# Mutating a nanobody against a Nocardiaceae acyl carrier protein

The target was an acyl carrier protein from Nocardiaceae.

Target sequence: MTIDDELRAIVAKTTGLQASDLADEDHVHDHLGLSSLDLIAVYGYFEDKYEISISDSEADEVLTLLQLQQLIQSKAAAGSQC

Starting nanobody, numbered sequentially along the chain: QVQLAETGGGLVQPGGARTLSCAASESIVDMVYVGWYRQAPGKPRELVAEILDDDLTSYGDSLKGRFTISRDNAANTVNLQMNNLAPEDTALYYCNAIIFRGGRYRKYWGQGTQVTVSS

Backbone model:
């Protein structure tokens, strides 16, 4: 499965929304209603599964679902080369 | 401590079938992600199948059609149905689960169950 598929499923589970209702342009806080704690849990899933680390400064730059997906994808690709 | 238990391994004739099961030691935990992996001696570990929710599944290359992953909610297990087994399927099969507990996701590995397909 792709990281985009996983991310949409985990966000849907966290928010109670349907994965099909999530849009790339949705703001993670304002539109999706993810709290800071929710995002920490979401990042934690990917950090454990892909054995990666996402810094607070990297996370602070994420506003939309697409940006979240791109950050995670970038980190997972870099980690796999080690 | 949460522990994963794999069951269903053993010796199988070529063309045979097996169902492996992965269960957590604490029956009330939610195994959000489960992946079945295998490793034969001298080979890299490979993904066999994975399931995140009932509709989100993925399979290793050329394993789709022979292998099927599913959740059994009544048993609280994730099962791997393996059909038309061949000697190249001989490996240690083990599950990886990501469990949401105490406000966080954590990854666990099982000890594995051996599947041996006679040549």
């Amino acid at each position: 499965m792709t990281i985009d598929d996983e991310l949409r499923a985990i966000v849907a589970k966290t928010t109670g929304l349907q994965a099909s209702d999530l849009a790339d342009e949705d703001h993670v806080h304002d539109h999706l209603g993810l709290s800071s704690l929710d995002l920490i849990a979401v990042y934690g899933y990917f950090e454990d599964k892909y054995e990666i680390s996402i810094s607070d400064s990297e996370a602070d730059e994420v506003l939309t679902l697409l940006q979240l997906q791109q950050l995670i994808q970038s980190k997972a690709a870099a980690g796999s080369q080690c | 401590q949460v522990q994963l238990a794999e069951t269903g391994g053993g010796l199988v004739q070529p063309g045979g079938a097996r169902t492996l099961s992965c269960a957590a030691s604490e029956s009330i935990v939610d195994m959000v992600y489960v992946g079945w992996y295998r490793q034969a001696p001298g080979k890299p570990r490979e993904l066999v199948a994975e399931i995140l929710d009932d509709d989100l599944t993925s399979y290793g290359d050329s394993l789709k059609g022979r292998f099927t992953i599913s959740r059994d909610n009544a048993a609280n297990t994730v099962n791997l149905q393996m059909n038309n087994l061949a000697p190249e399927d001989t490996a240690l099969y083990y599950c990886n689960a990501i469990i949401f507990r105490g406000g966080r996701y954590r990854k666990y590995w099982g000890q594995g169950t051996q599947v041996t397909v006679s040549s």

Every structure and effect described here was computed, and none was measured.

## CDR2 and the target's N-terminal region

The first candidate carried D53→M in CDR2, and its predicted binding trailed far behind that of the starting design. The aspartate had only grazed target A9, yet with methionine the nanobody could not be placed reliably on the target. So light a contact did not explain the loss, although removing a negative charge near target K13 may have contributed.

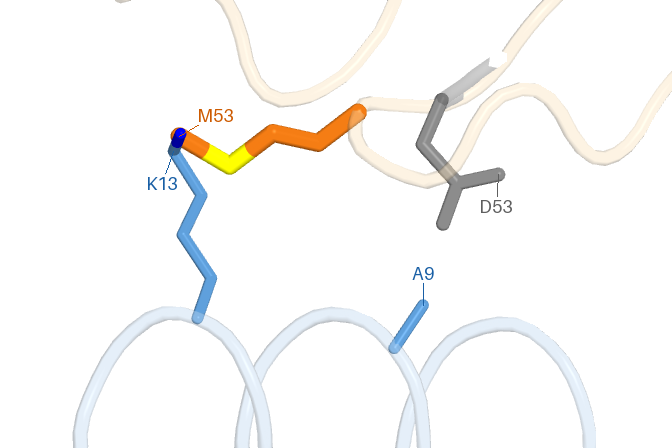
D53→M laid onto the earlier pose near target A9 and K13, with the old side chain gray, the new one orange and target residues blue. Each close-up shows one of several predicted models, with close polar atoms joined by dashes; the description keeps to bonds found in a majority of the models.

Candidate L56→F, modelled against the target, showed a large loss in affinity. This CDR2 leucine had rested against target M1 and D5, and the mutant had no convincing binding mode. Both side chains are hydrophobic, so the ring's bulk or shape was the likelier problem. The starting design remained the parent sequence, the one on which further mutations were made.

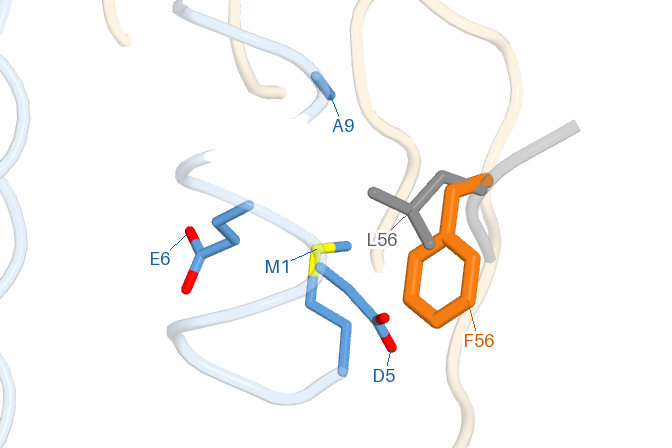
L56→F laid onto the earlier pose, with target M1, D5, E6 and A9.

## The hydrophobic contacts of CDR2 and CDR3

L52→N/Y105→W was evaluated next, and the prediction was strongly unfavorable. In CDR2, L52 had lain across target M1, E6, A9 and I10, while Y105 in CDR3 had met target A41 and Y45. No dependable pose emerged for the double mutant. A polar amide may have suited the first patch poorly, or an indole may have crowded the second, but the two effects could not be separated.

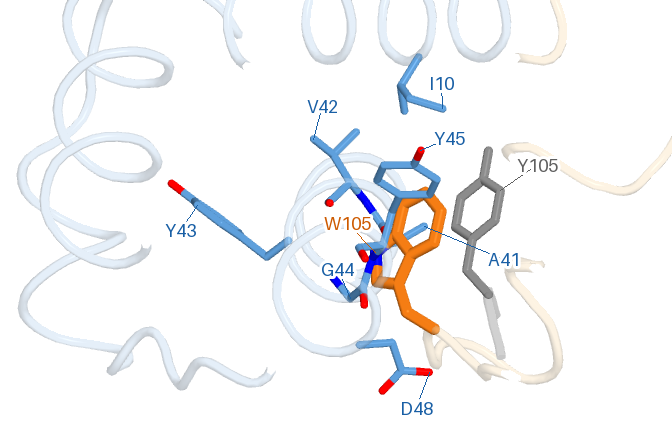
Y105→W laid onto the earlier pose, among target residues including I10, A41, Y45 and D48.

The computed binding call for S58→L/Y105→A was a large loss. Binder S58, in CDR2, had sat against target M1 and hydrogen-bonded to its backbone. Leucine has no hydroxyl to offer, and alanine lacks the ring that had reached target A41 and Y45. Either mutation could have accounted for the failure to find a well-defined complex.

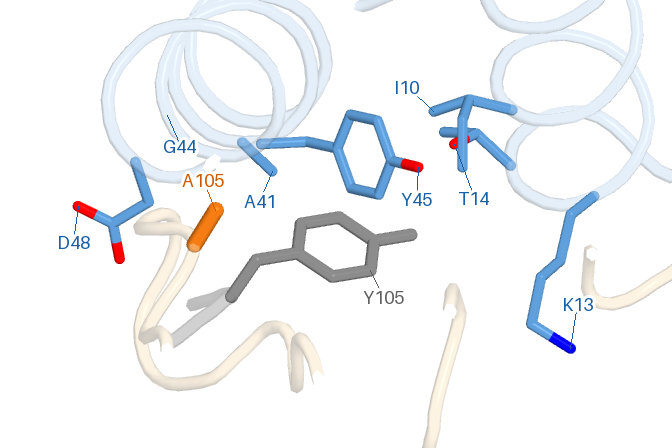
Y105→A laid onto the earlier pose, with target residues including I10, K13, A41 and Y45.

Introducing Y105→F alone gave an improvement in predicted binding, and this candidate became the parent sequence. Phenylalanine kept the contacts with target A41 and Y45 and added one with I10, which suggested that this largely nonpolar site preferred a ring without a hydroxyl.

The rest of the interface adjusted too. Binder F100 settled against target K13 and T14, and binder L52 reached target D5. In exchange, binder E50 lost its hydrogen bond to the target M1 backbone, binder L56 left M1, and binder K107 lost its salt bridge to target E51.

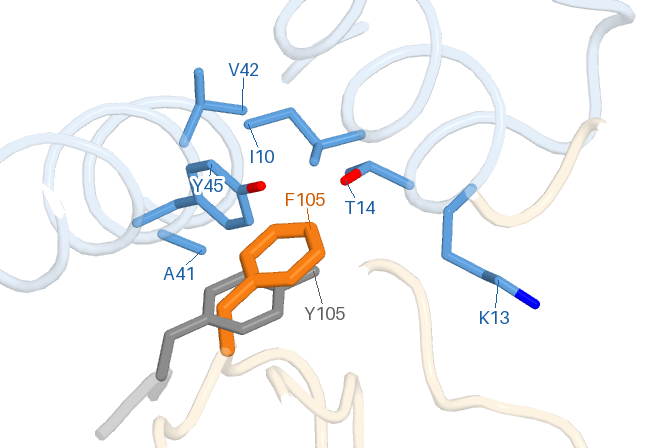
Y105→F, with target I10, K13, T14, A41, V42 and Y45.

Predicted binding by the L52→F candidate fell far below that of the new parent sequence. The leucine had fitted against target M1, D5, E6 and A9, whereas the mutant could not be positioned with any certainty. A larger, rigid ring may have been hard to accommodate against that helix.

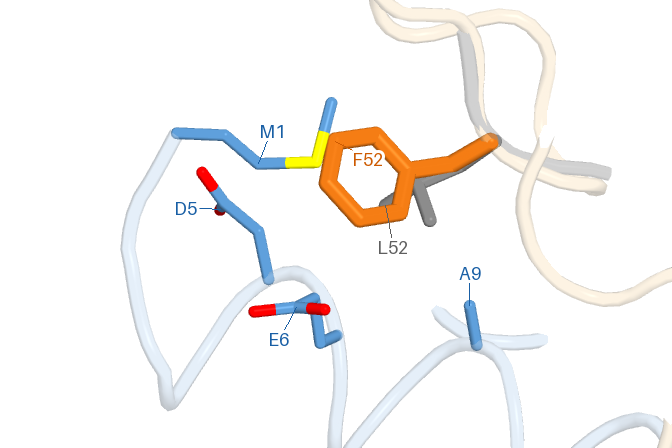
L52→F laid onto the earlier pose, with target M1, D5, E6 and A9.

## Around target lysines K13 and K49

Candidate Y33→L, in CDR1, showed a large loss in computed affinity. The tyrosine had lain against target K49, while leucine merely brushed target M1, E6, Y45 and K49. Binder T57 gained a backbone hydrogen bond with target M1, but binder S58 lost its own bond to that residue, and binder K107 no longer packed against target D48. Binder E50 also ended up near the like charge of target E6. The shorter side chain apparently let the interface slip into a poorer arrangement.

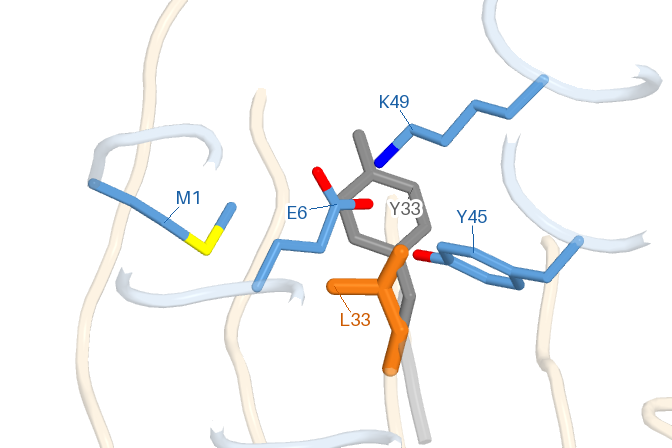
Y33→L, with target M1, E6, Y45 and K49.

When F100→R in CDR3 was evaluated, the predicted effect on binding was strongly unfavorable. The phenyl ring had leaned on target K13 and T14, and the arginine mutant yielded no trustworthy pose. A ring can lie along the hydrocarbon stem of a lysine, whereas arginine brings a positive charge that K13 would plausibly repel.

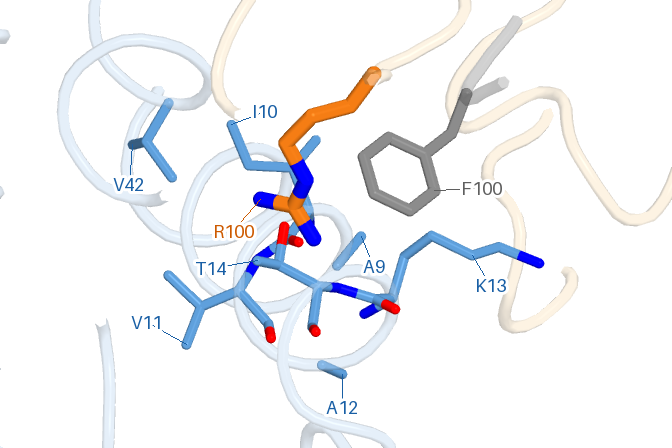
F100→R laid onto the earlier pose, with target A9 through T14 and V42.

For Y33→H, the modelled binding call was a large loss. Histidine replaced the packing against target K49 with a hydrogen bond to it, and binder V32 picked up target A9, but these did not compensate. Together with the leucine result, this suggested that position 33 needed the reach and broad face of tyrosine.

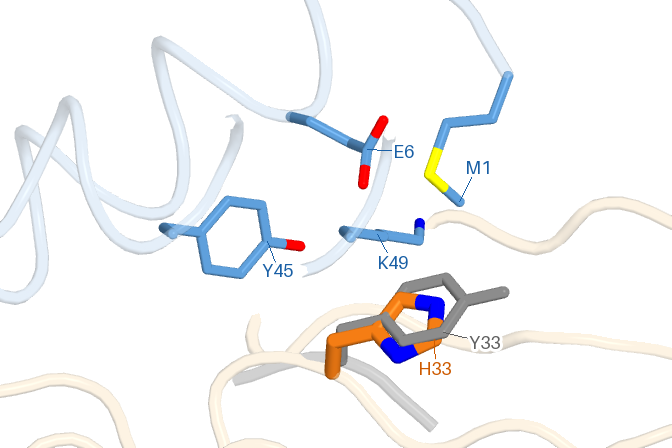
Y33→H, with target M1, E6, Y45 and K49.

Introducing V32→Q in CDR1 brought a steep decline in predicted binding. The valine had nestled against target I10 and K13, and no reliable complex was found with glutamine. A longer, polar side chain probably matched this small nonpolar contact poorly.

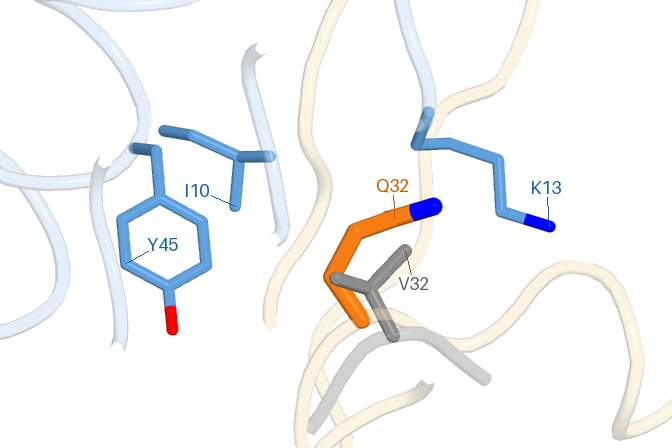
V32→Q laid onto the earlier pose, with target I10, K13 and Y45.

Computed binding by the D30→S/L52→D candidate lagged far behind that of the parent sequence. Binder D30, in CDR1, had only skimmed target K13, while binder L52 had covered target M1, D5, E6 and A9. The double mutant had no well-defined pose. Placing a carboxylate beside the acidic D5 and E6 was the obvious suspect, though losing the charge near K13 may also have mattered.

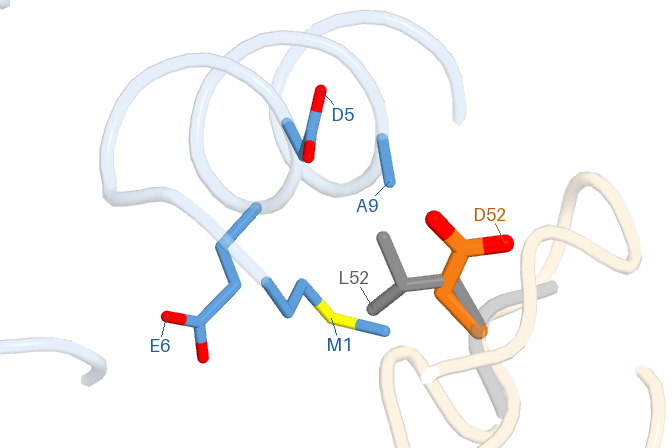
L52→D laid onto the earlier pose, with target M1, D5, E6 and A9.

## CDR3 against target Y45, D48 and K49

Candidate D55→G/I98→F showed a gain in modelled affinity, and both mutations joined Y105→F in the parent sequence. In CDR3, I98 had touched target Y45 and K49; phenylalanine kept both and extended to D48. Binder F105 also gained contacts with target K13 and T14. Position 55, in CDR2, made no persistent contact before or after. The broader ring offered the more visible explanation, but glycine could have helped by relaxing its loop, and neither mutation was tested alone.

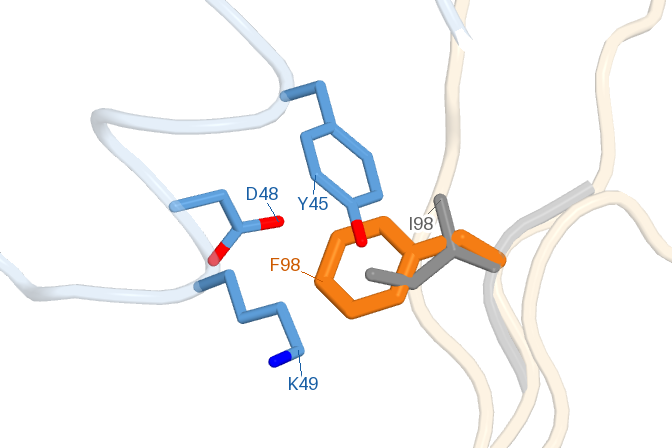
I98→F, with target Y45, D48 and K49.

K107→Q was then evaluated, and its predicted effect was about neutral. This CDR3 lysine had rested on target D48 and formed a salt bridge with it, whereas glutamine scarcely reached it. The ion pair seemed to contribute little overall, as often happens when water competes for the charges. The parent sequence kept its lysine.

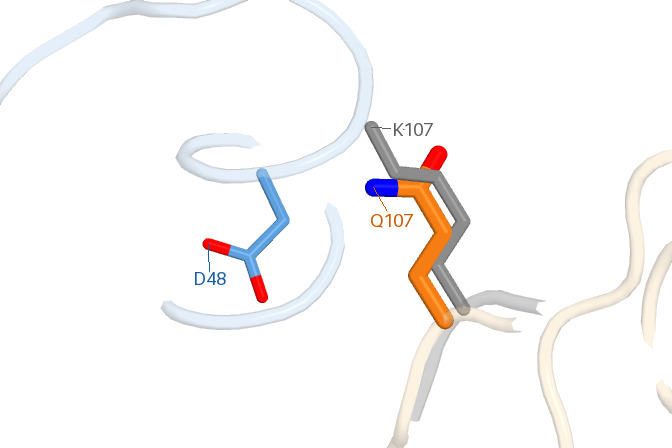
K107→Q beside target D48.

The computed call for F98→D was a large loss of binding. Aspartate still touched target Y45 but gave up the contacts with D48 and K49. It offered much less surface than the ring, and any attraction to K49 was probably outweighed by the nearby acid of D48 and the cost of partly burying a charge.

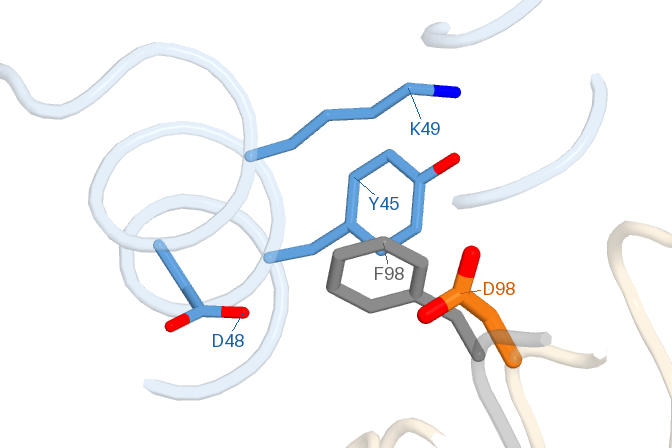
F98→D, with target Y45, D48 and K49.

## The CDR3 tip near target T14 and D38

Introducing G103→R produced an improvement in predicted binding, and the mutation was carried into the parent sequence. Glycine had made only glancing contact with target A41. Arginine reached out to form a salt bridge with target D38 and a hydrogen bond to the backbone of target T14. Binder F100 and F105 both lost their packing against T14, but the new polar contacts appeared to more than repay that.

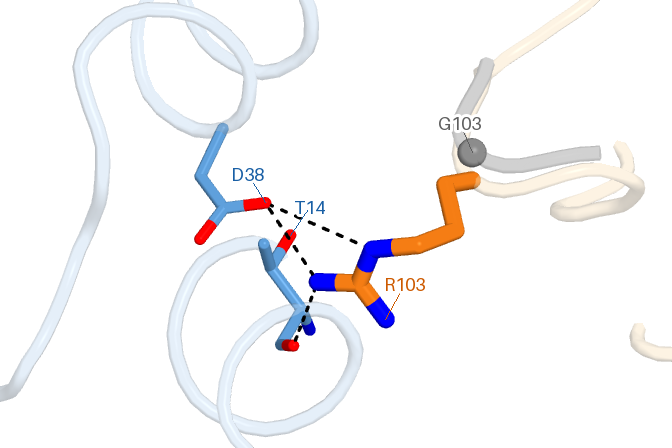
G103→R, with target T14 and D38.

Modelled binding by the I51→Y/R103→H candidate trailed that of the parent sequence. Position 51, in CDR2, only brushed target M1 with either side chain. Histidine lay against target L37 and D38 and hydrogen-bonded to D38, but lacked arginine's salt bridge and its bond to the target T14 backbone. Binder F100 and F105 regained T14, and binder E50 formed a salt bridge with target K49. Losing arginine's charge and reach was a plausible cause, though the bulkier tyrosine could also have disturbed CDR2.

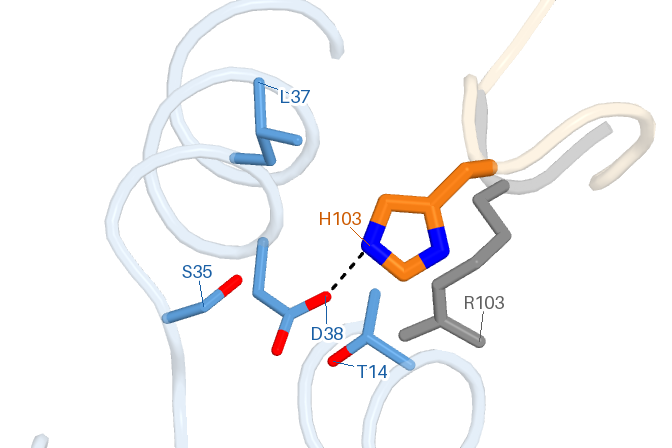
R103→H, with target T14, S35, L37 and D38.

## CDR1 and CDR2 along the target's first helix

Candidate L52→F, made this time on the updated parent sequence, showed a loss in predicted affinity, though a less severe one than before. The ring kept leucine's contacts with target M1, E6 and A9 but lost D5. Binder L56 reached target M1 and binder E50 paired with target K49, without making up the difference. Leucine had thus been preferred in both backgrounds, probably for its shape.

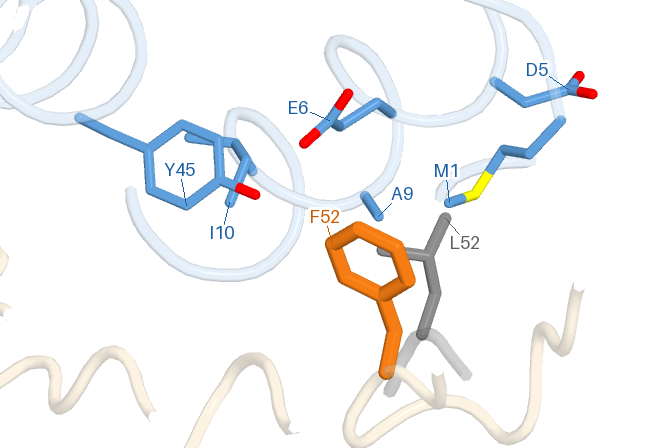
L52→F, with target M1, D5, E6, A9, I10 and Y45.

V32→I was evaluated for its effect on binding, and the prediction was roughly neutral. In this parent sequence the valine touched target K13, and isoleucine extended the contact to A9 and I10. The site tolerated a slightly larger hydrophobic group, but the added contacts brought no clear benefit, so valine stayed.

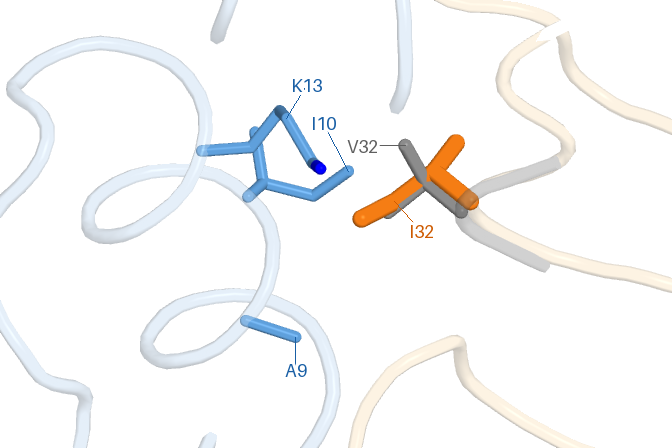
V32→I, with target A9, I10 and K13.

## The whole interface

The best design carried D55→G/I98→F/G103→R/Y105→F. It was predicted to bind far better than the starting nanobody, with a confidently modelled interface.

Final sequence: QVQLAETGGGLVQPGGARTLSCAASESIVDMVYVGWYRQAPGKPRELVAEILDDGLTSYGDSLKGRFTISRDNAANTVNLQMNNLAPEDTALYYCNAFIFRGRRFRKYWGQGTQVTVSS

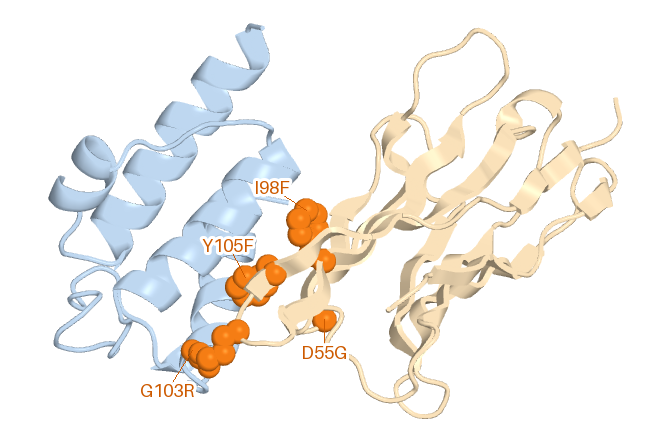
The final complex, with the target pale blue, the binder pale orange and the side chains that differ from the start as orange spheres.

The predictions favored a binder that laid CDR3 aromatic rings on the target's helices. Phenylalanine was preferred to tyrosine at binder position 105, against target I10, K13, A41 and Y45. Binder F100 lay on target K13, and binder F98 covered target Y45, D48 and K49, although its gain was seen only together with G55. Arginine was favored at binder position 103, where it spanned target D38 and the T14 backbone. By contrast, the salt bridge from binder K107 to target D48 appeared dispensable.

In the other loops, the predictions favored keeping tyrosine at 33 against target K49, a small branched hydrophobic residue at 32 against target K13, and leucines at 52 and 56 near the target's N-terminus. The final model also retained the hydrogen bond from binder S58 to target M1, and paired binder D30 and D53 with target K13. Of those binder residues, only D53 had been mutated alone, at a large predicted cost.

The models argued against replacing those CDR2 leucines with phenylalanine, shrinking binder Y33, or putting polar or charged side chains at binder positions 32, 98 and 100, and probably 52. Placing a charge beside a like charge on the target looked especially worth avoiding.